Side-chain preferences of a nanobody against a bacterial (2Fe-2S)-binding protein

The target is a (2Fe-2S)-binding protein from Pseudomonadota: MTKRTIVLMALAEVPVDRGRQCKVEGLDLALFRIGDAAYAIADSCPHQGASLANGKLQGALVSCPAHGLKFDVRTGCSSVSAELRTGNYPVRVIDGQIVLDIEEPQPQGVKEC

The starting binder is a nanobody (VHH): QLQLVESGGGLVQAGGSLRLSCTASGSSNIMGWFRQGPGKEREFVAVIVRSSGRAIYVDSVKGRFTISRDNAKNTLYLQMNSLKSEDTAVYYCAAFRLRRPRIYMYWGKGTRVTVSS

Predicted complex (target, then binder):
Amino acid sequence: MTKRTIVLMALAEVPVDRGRQCKVEGLDLALFRIGDAAYAIADSCPHQGASLANGKLQGALVSCPAHGLKFDVRTGCSSVSAELRTGNYPVRVIDGQIVLDIEEPQPQGVKEC
Amino acid sequence: QLQLVESGGGLVQAGGSLRLSCTASGSSNIMGWFRQGPGKEREFVAVIVRSSGRAIYVDSVKGRFTISRDNAKNTLYLQMNSLKSEDTAVYYCAAFRLRRPRIYMYWGKGTRVTVSS
């Protein structure tokens, strides 16, 4: 059982009004920043080439550009149902870099909506 | 692959009613309706959770629209009453399958509703 820390990207690379797509270790992630904090959720807008990372971020809610369904980037919860939830991945910001700790299985942790 | 086919759209005068149907090729716990009006982005209308029967609506349709489903037929309904010109849109059926960590979303081709004044 191996636990690894992966540097994803600099926090400064993540826009303030949308996110940034990140593919790592077989994960399809959407990364977001709110102030000095970073958040990662599974990229659950997979049609017509759309990505949740390209959605408009207003507060903590991102909207998929193809259909407008909104997700809280801190938890992965949709605004319409607690059962409609994309995965969330606790990330940390270390020296301006967004880092993810990986061990199997994933996704890590399920929070109450 | 989950296929969704909507029907029941049409032209109706303001104050009238329509019932939309959506037949799915397989089951999904969460299904819903979205709509896209002329010159507007697609917006949420309603969802229903099969396991609990819980329905959630956008505020502008509460009290006028009712979402329901027939689980045996894999069919989703939207009863639209007291229609307004603002309800004119293409209505899309949606089904959601949770394949952790991602949500997979399936959409029909839509059915047009036109509300004339």
């Amino acid at each position: 059982m191996t636990k690894r820390t992966i540097v994803l990207m600099a926090l400064a690379e993540v826009p303030v009004d949308r996110g940034r797509q990140c593919k790592v270790e077989g994960l399809d992630l959407a990364l977001f920043r709110i102030g000095d904090a970073a958040y990662a959720i599974a990229d659950s807008c997979p049609h017509q080439g759309a990505s949740l990372a390209n959605g408009k971020l207003q507060g903590a809610l991102v909207s998929c550009p193809a259909h407008g369904l909104k997700f809280d980037v801190r938890t992965g919860c949709s605004s319409v149902s607690a059962e409609l939830r994309t995965g969330n991945y606790p990330v940390r910001v270390i020296d301006g870099q967004i880092v993810l700790d990986i061990e199997e299985p994933q996704p890590q942790g399920v929070k109450e909506c | 692959q989950l296929q969704l086919v909507e029907s029941g759209g049409g032209l109706v005068q303001a104050g009238g009613s329509l019932r939309l149907s959506c037949t799915a090729s397989g089951s999904s716990n969460i299904m819903g309706w979205f709509r896209q009006g002329p010159g507007k982005e697609r917006e949420f209308v309603a969802v229903i959770v099969r396991s609990s029967g819980r329905a959630i609506y956008v505020d502008s349709v509460k009290g006028r629209f009712t979402i329901s489903r027939d689980n045996a037929k894999n069919t989703l309904y939207l009863q639209m009453n007291s229609l307004k010109s603002e309800d004119t849109a293409v209505y899309y059926c949606a089904a959601f399958r949770l394949r952790r960590p991602r949500i997979y979303m399936y959409w029909g081709k839509g059915t047009r509703v036109t509300v004339s004044s």

The site consists mostly of target loops, with a hydrophobic patch formed by Leu69, Phe71 and Leu84 and acidic groups at Asp28 and Glu83. In the starting design, the binder's third complementarity-determining region (CDR3) covers this patch and reaches target Asp43, Ser44, Thr86 and Gly87. CDR1 meets target Glu83 and Leu84, while the framework rests against target His67, Leu69 and Val80.

All structures here are computed, and the effect of each edit is inferred from a computational assessment of the interface, not measured. Residues are numbered sequentially along each chain, without an antibody numbering scheme, and all edits are in the binder.

1. S28A, in CDR1, is predicted to strengthen binding relative to the starting design and is carried forward. Neither serine nor alanine keeps a lasting contact with the target, so the contacts do not explain the benefit of removing the hydroxyl group.

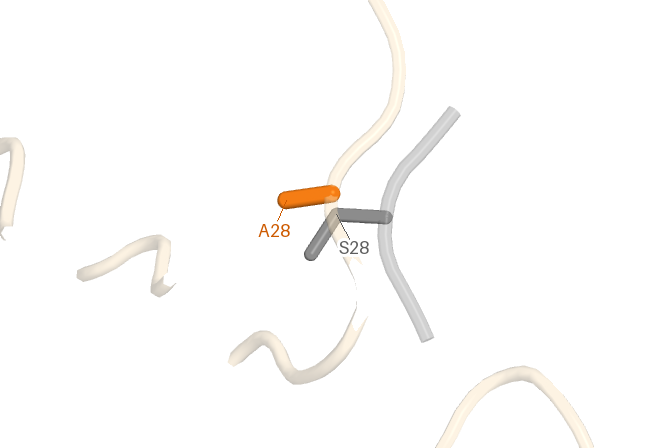
S28A is shown with the old side chain in gray and the new in orange; target residues, blue in close-ups, are too distant to be drawn here. These views use one predicted model apiece and draw its polar contacts as dashes; the text counts only contacts that most of the models share.

2. L98Y+I103T, in CDR3, is predicted to weaken binding greatly and is dropped. Binder Leu98 only grazes target Glu83 and Leu84, whereas Ile103 packs against target Phe71, Leu84, Arg85 and Thr86 and hydrogen-bonds through its backbone to Ser44. The mutant cannot be placed reliably on the target. A smaller, polar threonine may suit that largely nonpolar niche poorly, but the tyrosine could also contribute.

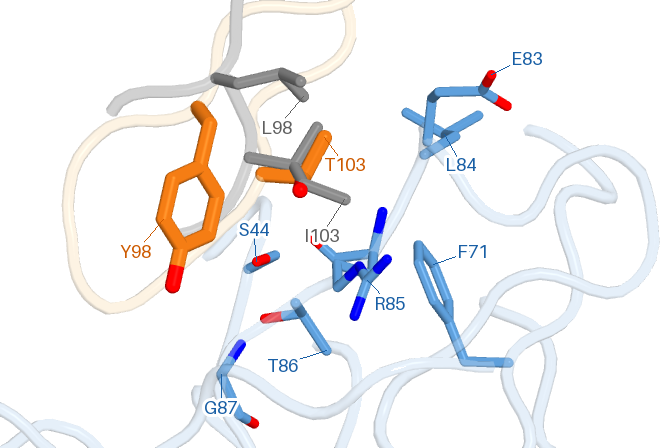
L98Y+I103T is laid onto the earlier pose, near target Ser44, Phe71 and Glu83 through Gly87.

3. R100S, in CDR3, leaves predicted binding about the same and is not kept. The arginine has no regular partner, and the serine merely brushes target Pro107. Next door, binder Pro101 exchanges a contact with target Tyr89 for one with Pro107. The positive charge at position 100 appears dispensable.

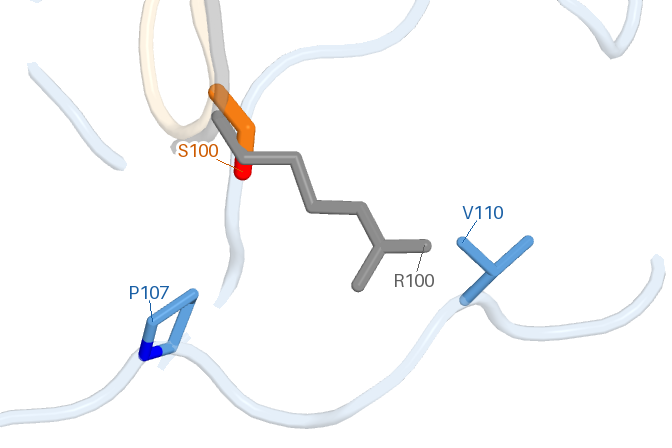
R100S is shown with target Pro107 and Val110.

4. F96L, near the start of CDR3, is predicted to weaken binding sharply and is set aside. Binder Phe96 lies against target Leu69 and Leu84, and with leucine no dependable complex emerges. Leucine is still hydrophobic, which suggests that the size or flat face of the ring matters here.

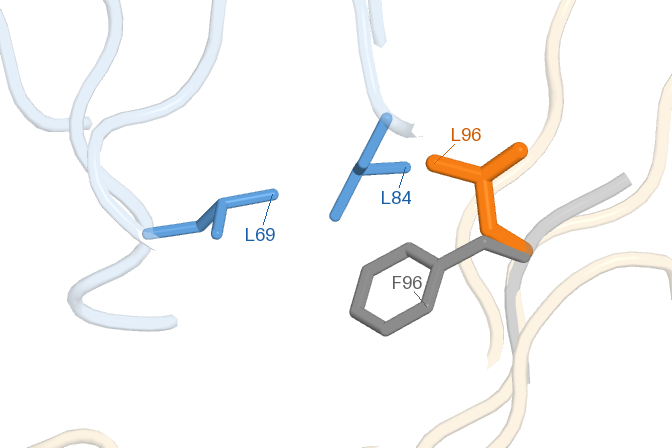
F96L is overlaid on the earlier pose beside target Leu69 and Leu84.

5. F96M is predicted to weaken binding, so Phe96 stays. The mutant's placement is uncertain, leaving it unclear whether methionine reaches target Leu69 and Leu84. The loss is smaller than with leucine, perhaps because a longer, flexible side chain can fill more of the space the ring vacates.

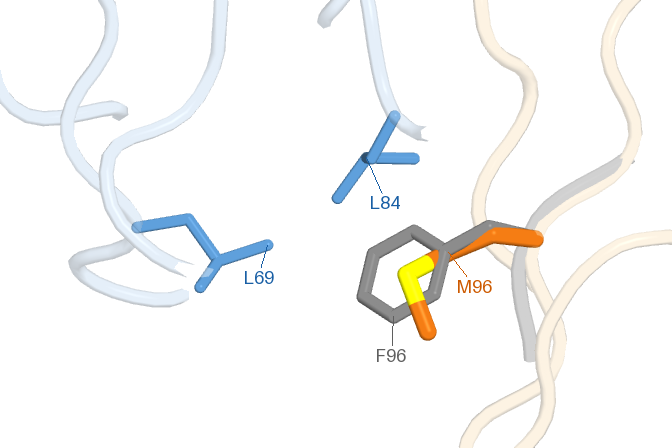
F96M is shown with target Leu69 and Leu84.

6. With V49D+R102D, binding is predicted to weaken greatly, and neither edit is retained. Binder Val49, in CDR2, touches target Glu83. Binder Arg102, in CDR3, forms a salt bridge with target Asp28, hydrogen-bonds to the backbone of Asp43 and rests on Pro46. The mutant has no well-defined position on the target. Each edit puts a negative charge near a target acid, making repulsion plausible, though their effects cannot be separated.

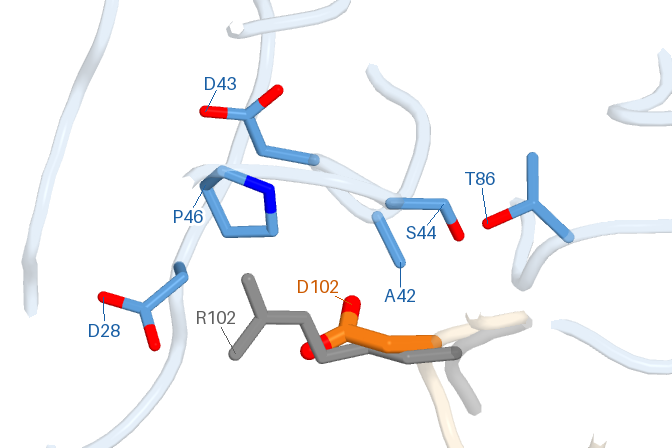
R102D is laid onto the earlier pose among target residues including Asp28, Asp43 and Pro46.

7. L98I is predicted to strengthen binding and joins the best design so far. Leucine lightly touches target Glu83 and Leu84, and isoleucine only Glu83. Elsewhere, binder Ile103 gains a backbone-to-backbone hydrogen bond with target Cys45 but loses its packing against Thr86, and binder Met105 leaves target His67. The β-branched side chain may therefore act indirectly, by adjusting the shape of CDR3.

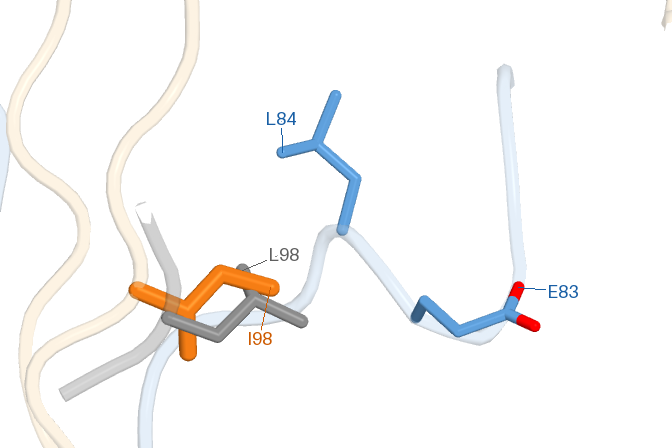
L98I is shown beside target Glu83 and Leu84.

8. I56Y+I103W is predicted to weaken binding severely and is discarded. Binder Ile56, at the end of CDR2, contacts target Ser81, while binder Ile103 sits against target Phe71, Leu84 and Arg85. No trustworthy arrangement is found for the mutant. Both edits add aromatic bulk, and crowding at either position could be responsible.

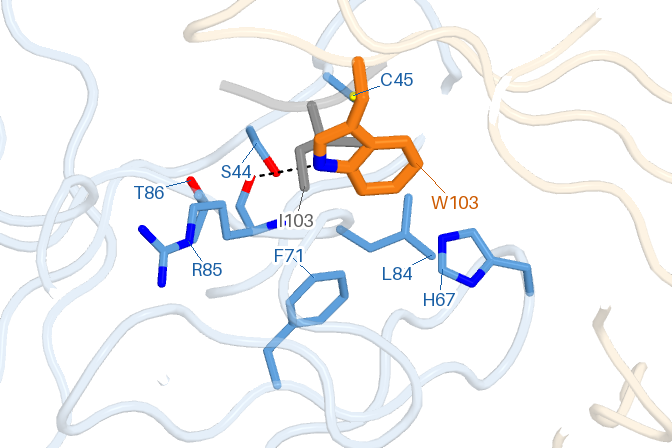
I103W is shown among target residues including Ser44, Cys45, Phe71 and Leu84.

9. P101G, in CDR3, is predicted to strengthen binding and is adopted. Glycine gives up proline's packing against target Ala42 but keeps the backbone hydrogen bonds to Thr86 and Gly87. Binder Arg102 gains packing against target Asp43, and binder Ile103 against target Ser44 and Thr86, although binder Ile56 loses target Ser81. A more flexible backbone may let the neighbouring residues settle closer.

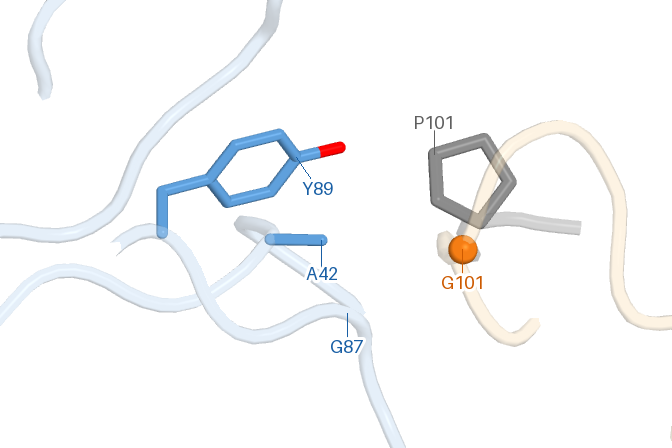
P101G is shown with target Ala42, Gly87 and Tyr89.

10. R99I makes no appreciable difference to predicted binding, and the best design so far stands. Neither side chain engages the target consistently, which fits the indifference of this CDR3 position to an exchange of charge for hydrophobicity.

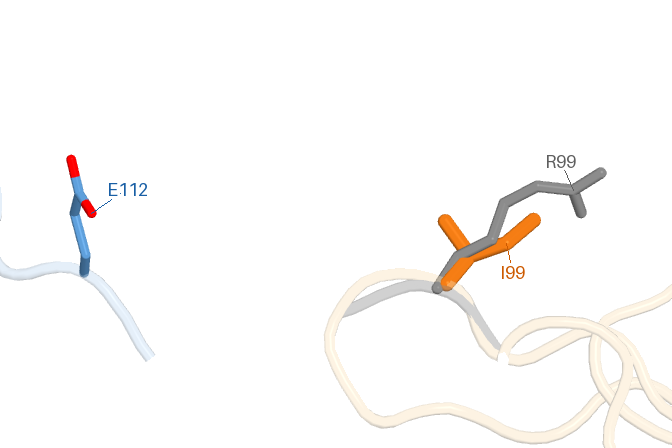
R99I is shown with target Glu112.

11. For R102K+I103W, a large weakening of binding is predicted, and the pair is rejected. Binder Arg102 engages target Asp28, Asp43 and Pro46, and binder Ile103 links target Ser44 and Cys45 to the hydrophobic patch. The mutant's contacts cannot be assigned with confidence. Lysine keeps the charge but lacks arginine's broad hydrogen-bonding group, and tryptophan may be too large. This mutant does not show whether lysine alone would be tolerated.

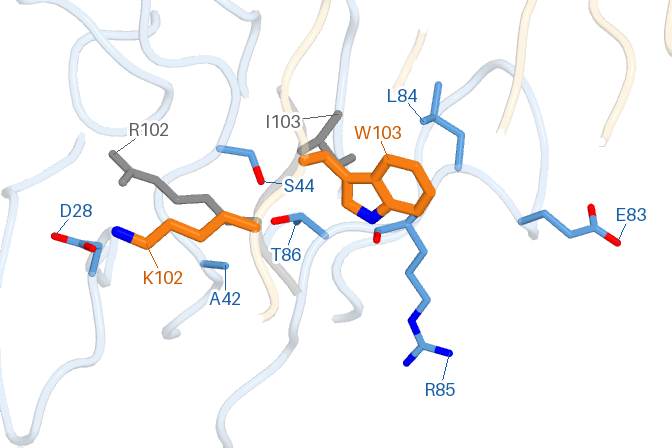
R102K+I103W is overlaid on the earlier pose, with target residues including Asp28, Ser44 and Leu84.

12. R100S, now beside Gly101, again leaves predicted binding essentially unchanged and is not taken forward. Arginine skims target Tyr89, and serine skims both Tyr89 and Pro107. Binder Arg102 loses its contact with target Pro46, with no evident net cost.

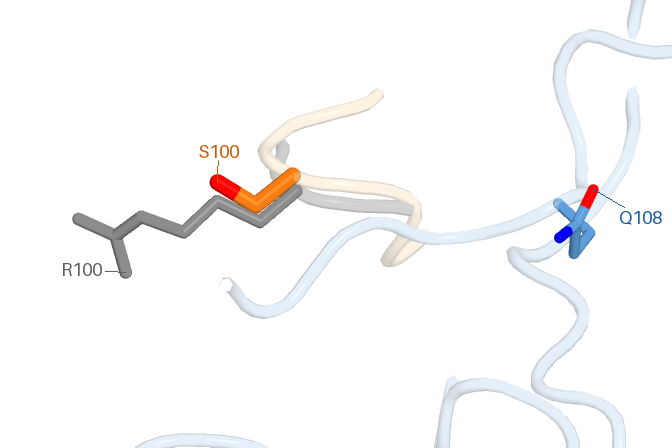
R100S is shown with target Gln108.

13. F96I is predicted to weaken binding greatly, and phenylalanine is retained. In the best design so far the ring lies on target Leu84, while the mutant finds no reliable placement. Leucine, methionine and isoleucine all fall short, suggesting that this position needs a broad aromatic surface as well as hydrophobicity.

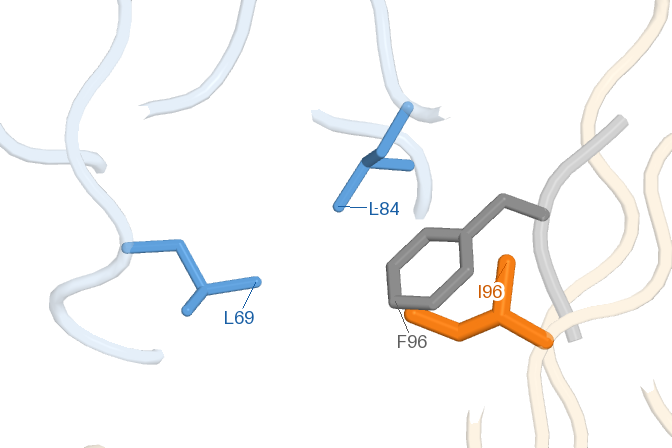
F96I is shown beside target Leu69 and Leu84.

14. R50I+M105F is predicted to strengthen binding, and both edits are carried forward. Position 50, in CDR2, has no persistent target contact before or after. In CDR3, Met105 touches target Cys45, Cys64, Leu69 and Phe71, whereas Phe105 lies against Ala66 and His67. Binder Phe44 gains target Leu69 and binder Phe96 gains target His67, while binder Trp107 loses a hydrogen bond to that histidine. Aromatic repacking is a plausible cause, but neither edit is tested alone.

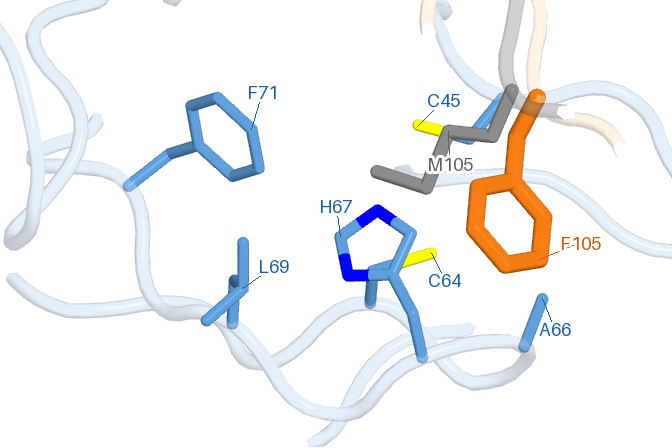
M105F is shown with target Cys45, Cys64, Ala66, His67, Leu69 and Phe71.

15. With I103E+F105T, binding is predicted to weaken sharply, so both are dropped. The edits replace the side chains that cover target Phe71 and Leu84 (Ile103) and target Ala66 and His67 (Phe105), and no convincing complex results. Burying a charge and shrinking a packing surface could each be costly, in unknown proportions.

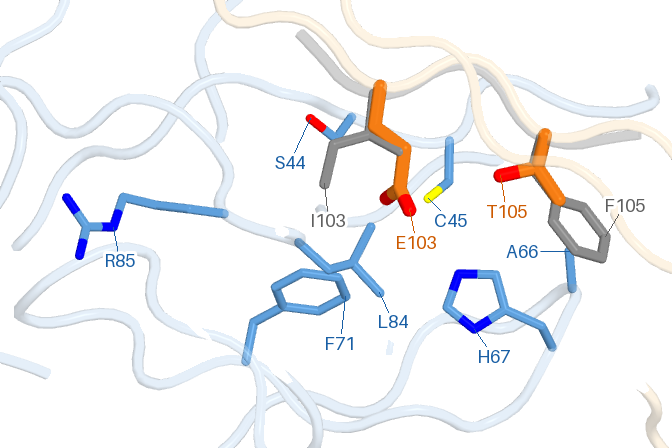
I103E+F105T is laid onto the earlier pose, with target residues including Ala66, His67, Phe71 and Leu84.

16. I98D is predicted to weaken binding greatly and is not kept. Isoleucine makes glancing contact with target Glu83, Leu84 and Arg85, and aspartate only with Arg85. Binder Arg102 also loses packing against target Asp43, and binder Ile103 against target Phe71. A negative charge near target Glu83 may displace the loop, which would explain how a residue with so little direct contact matters so much.

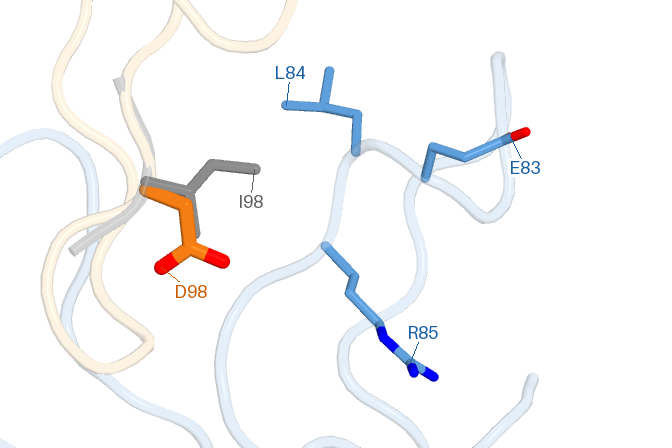
I98D is shown with target Glu83, Leu84 and Arg85.

17. I103W, on its own, is predicted to weaken binding severely, so isoleucine remains. Binder Ile103 fits among target Ser44, Cys45, Phe71, Leu84, Arg85 and Thr86, with backbone hydrogen bonds to the first two. The mutant cannot be positioned with confidence, probably because the indole ring is too large for this space. Tryptophan could thus account for the losses in mutants 8 and 11, leaving the effects of I56Y and R102K unresolved.

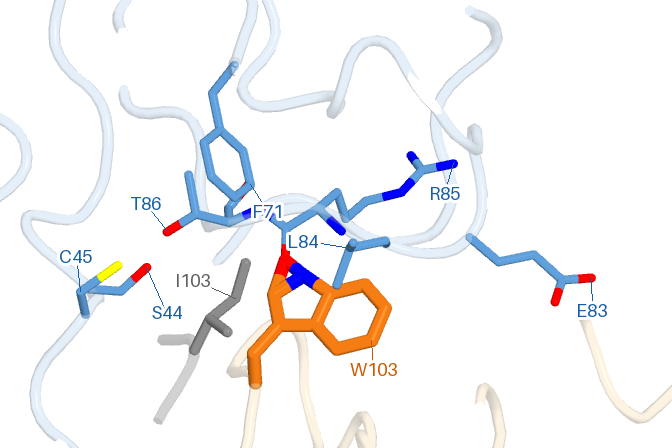
I103W is shown with target Ser44, Cys45, Phe71 and Glu83 through Thr86.

The best design overall is mutant 14, which carries S28A+R50I+L98I+P101G+M105F. Its interface is modelled with confidence, and it is predicted to bind far more strongly than the starting design.

Its sequence is: QLQLVESGGGLVQAGGSLRLSCTASGSANIMGWFRQGPGKEREFVAVIVISSGRAIYVDSVKGRFTISRDNAKNTLYLQMNSLKSEDTAVYYCAAFRIRRGRIYFYWGKGTRVTVSS

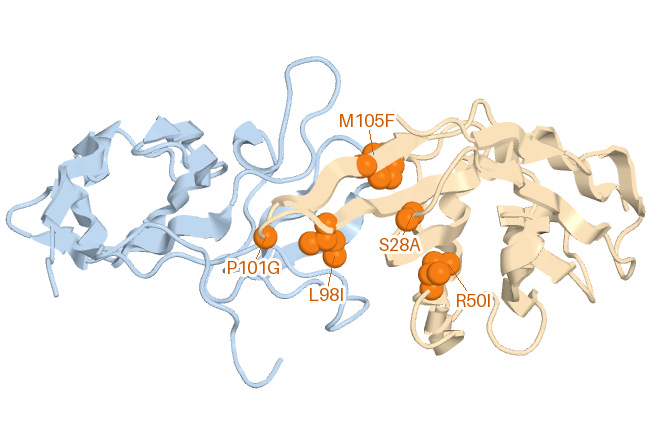
The whole final complex is shown with the target in pale blue, the binder in pale orange and the side chains that differ from the start as orange spheres.

Against this target, the predictions favor an interface carried by CDR3. Binder position 103 suits a medium-sized hydrophobic side chain, isoleucine, which meets target Phe71 and Leu84 while its backbone bonds to Ser44 and Cys45. Position 96 favors phenylalanine against target His67, Leu69 and Leu84. Binder Arg102 complements target Asp28, and binder Phe105 covers target Ala66 and His67, although the evidence for both comes from paired edits. Around this core, binder Ile30, Phe34, Phe44 and Trp107 add packing and Arg54 forms a salt bridge with target Glu83, though none of these is varied.

The predictions also favor isoleucine at binder position 98 and glycine at 101, apparently for the way they seat the loop, and alanine at 28 for reasons the contacts do not reveal. Positions 99 and 100 each tolerate the tested replacement of arginine. The clearest things to avoid are aliphatic replacements at 96, aspartate at 98 and tryptophan at 103. On the less direct evidence of paired edits, the predictions also disfavor acidic residues facing target Asp28 or Glu83, and polar side chains at binder positions 103 and 105.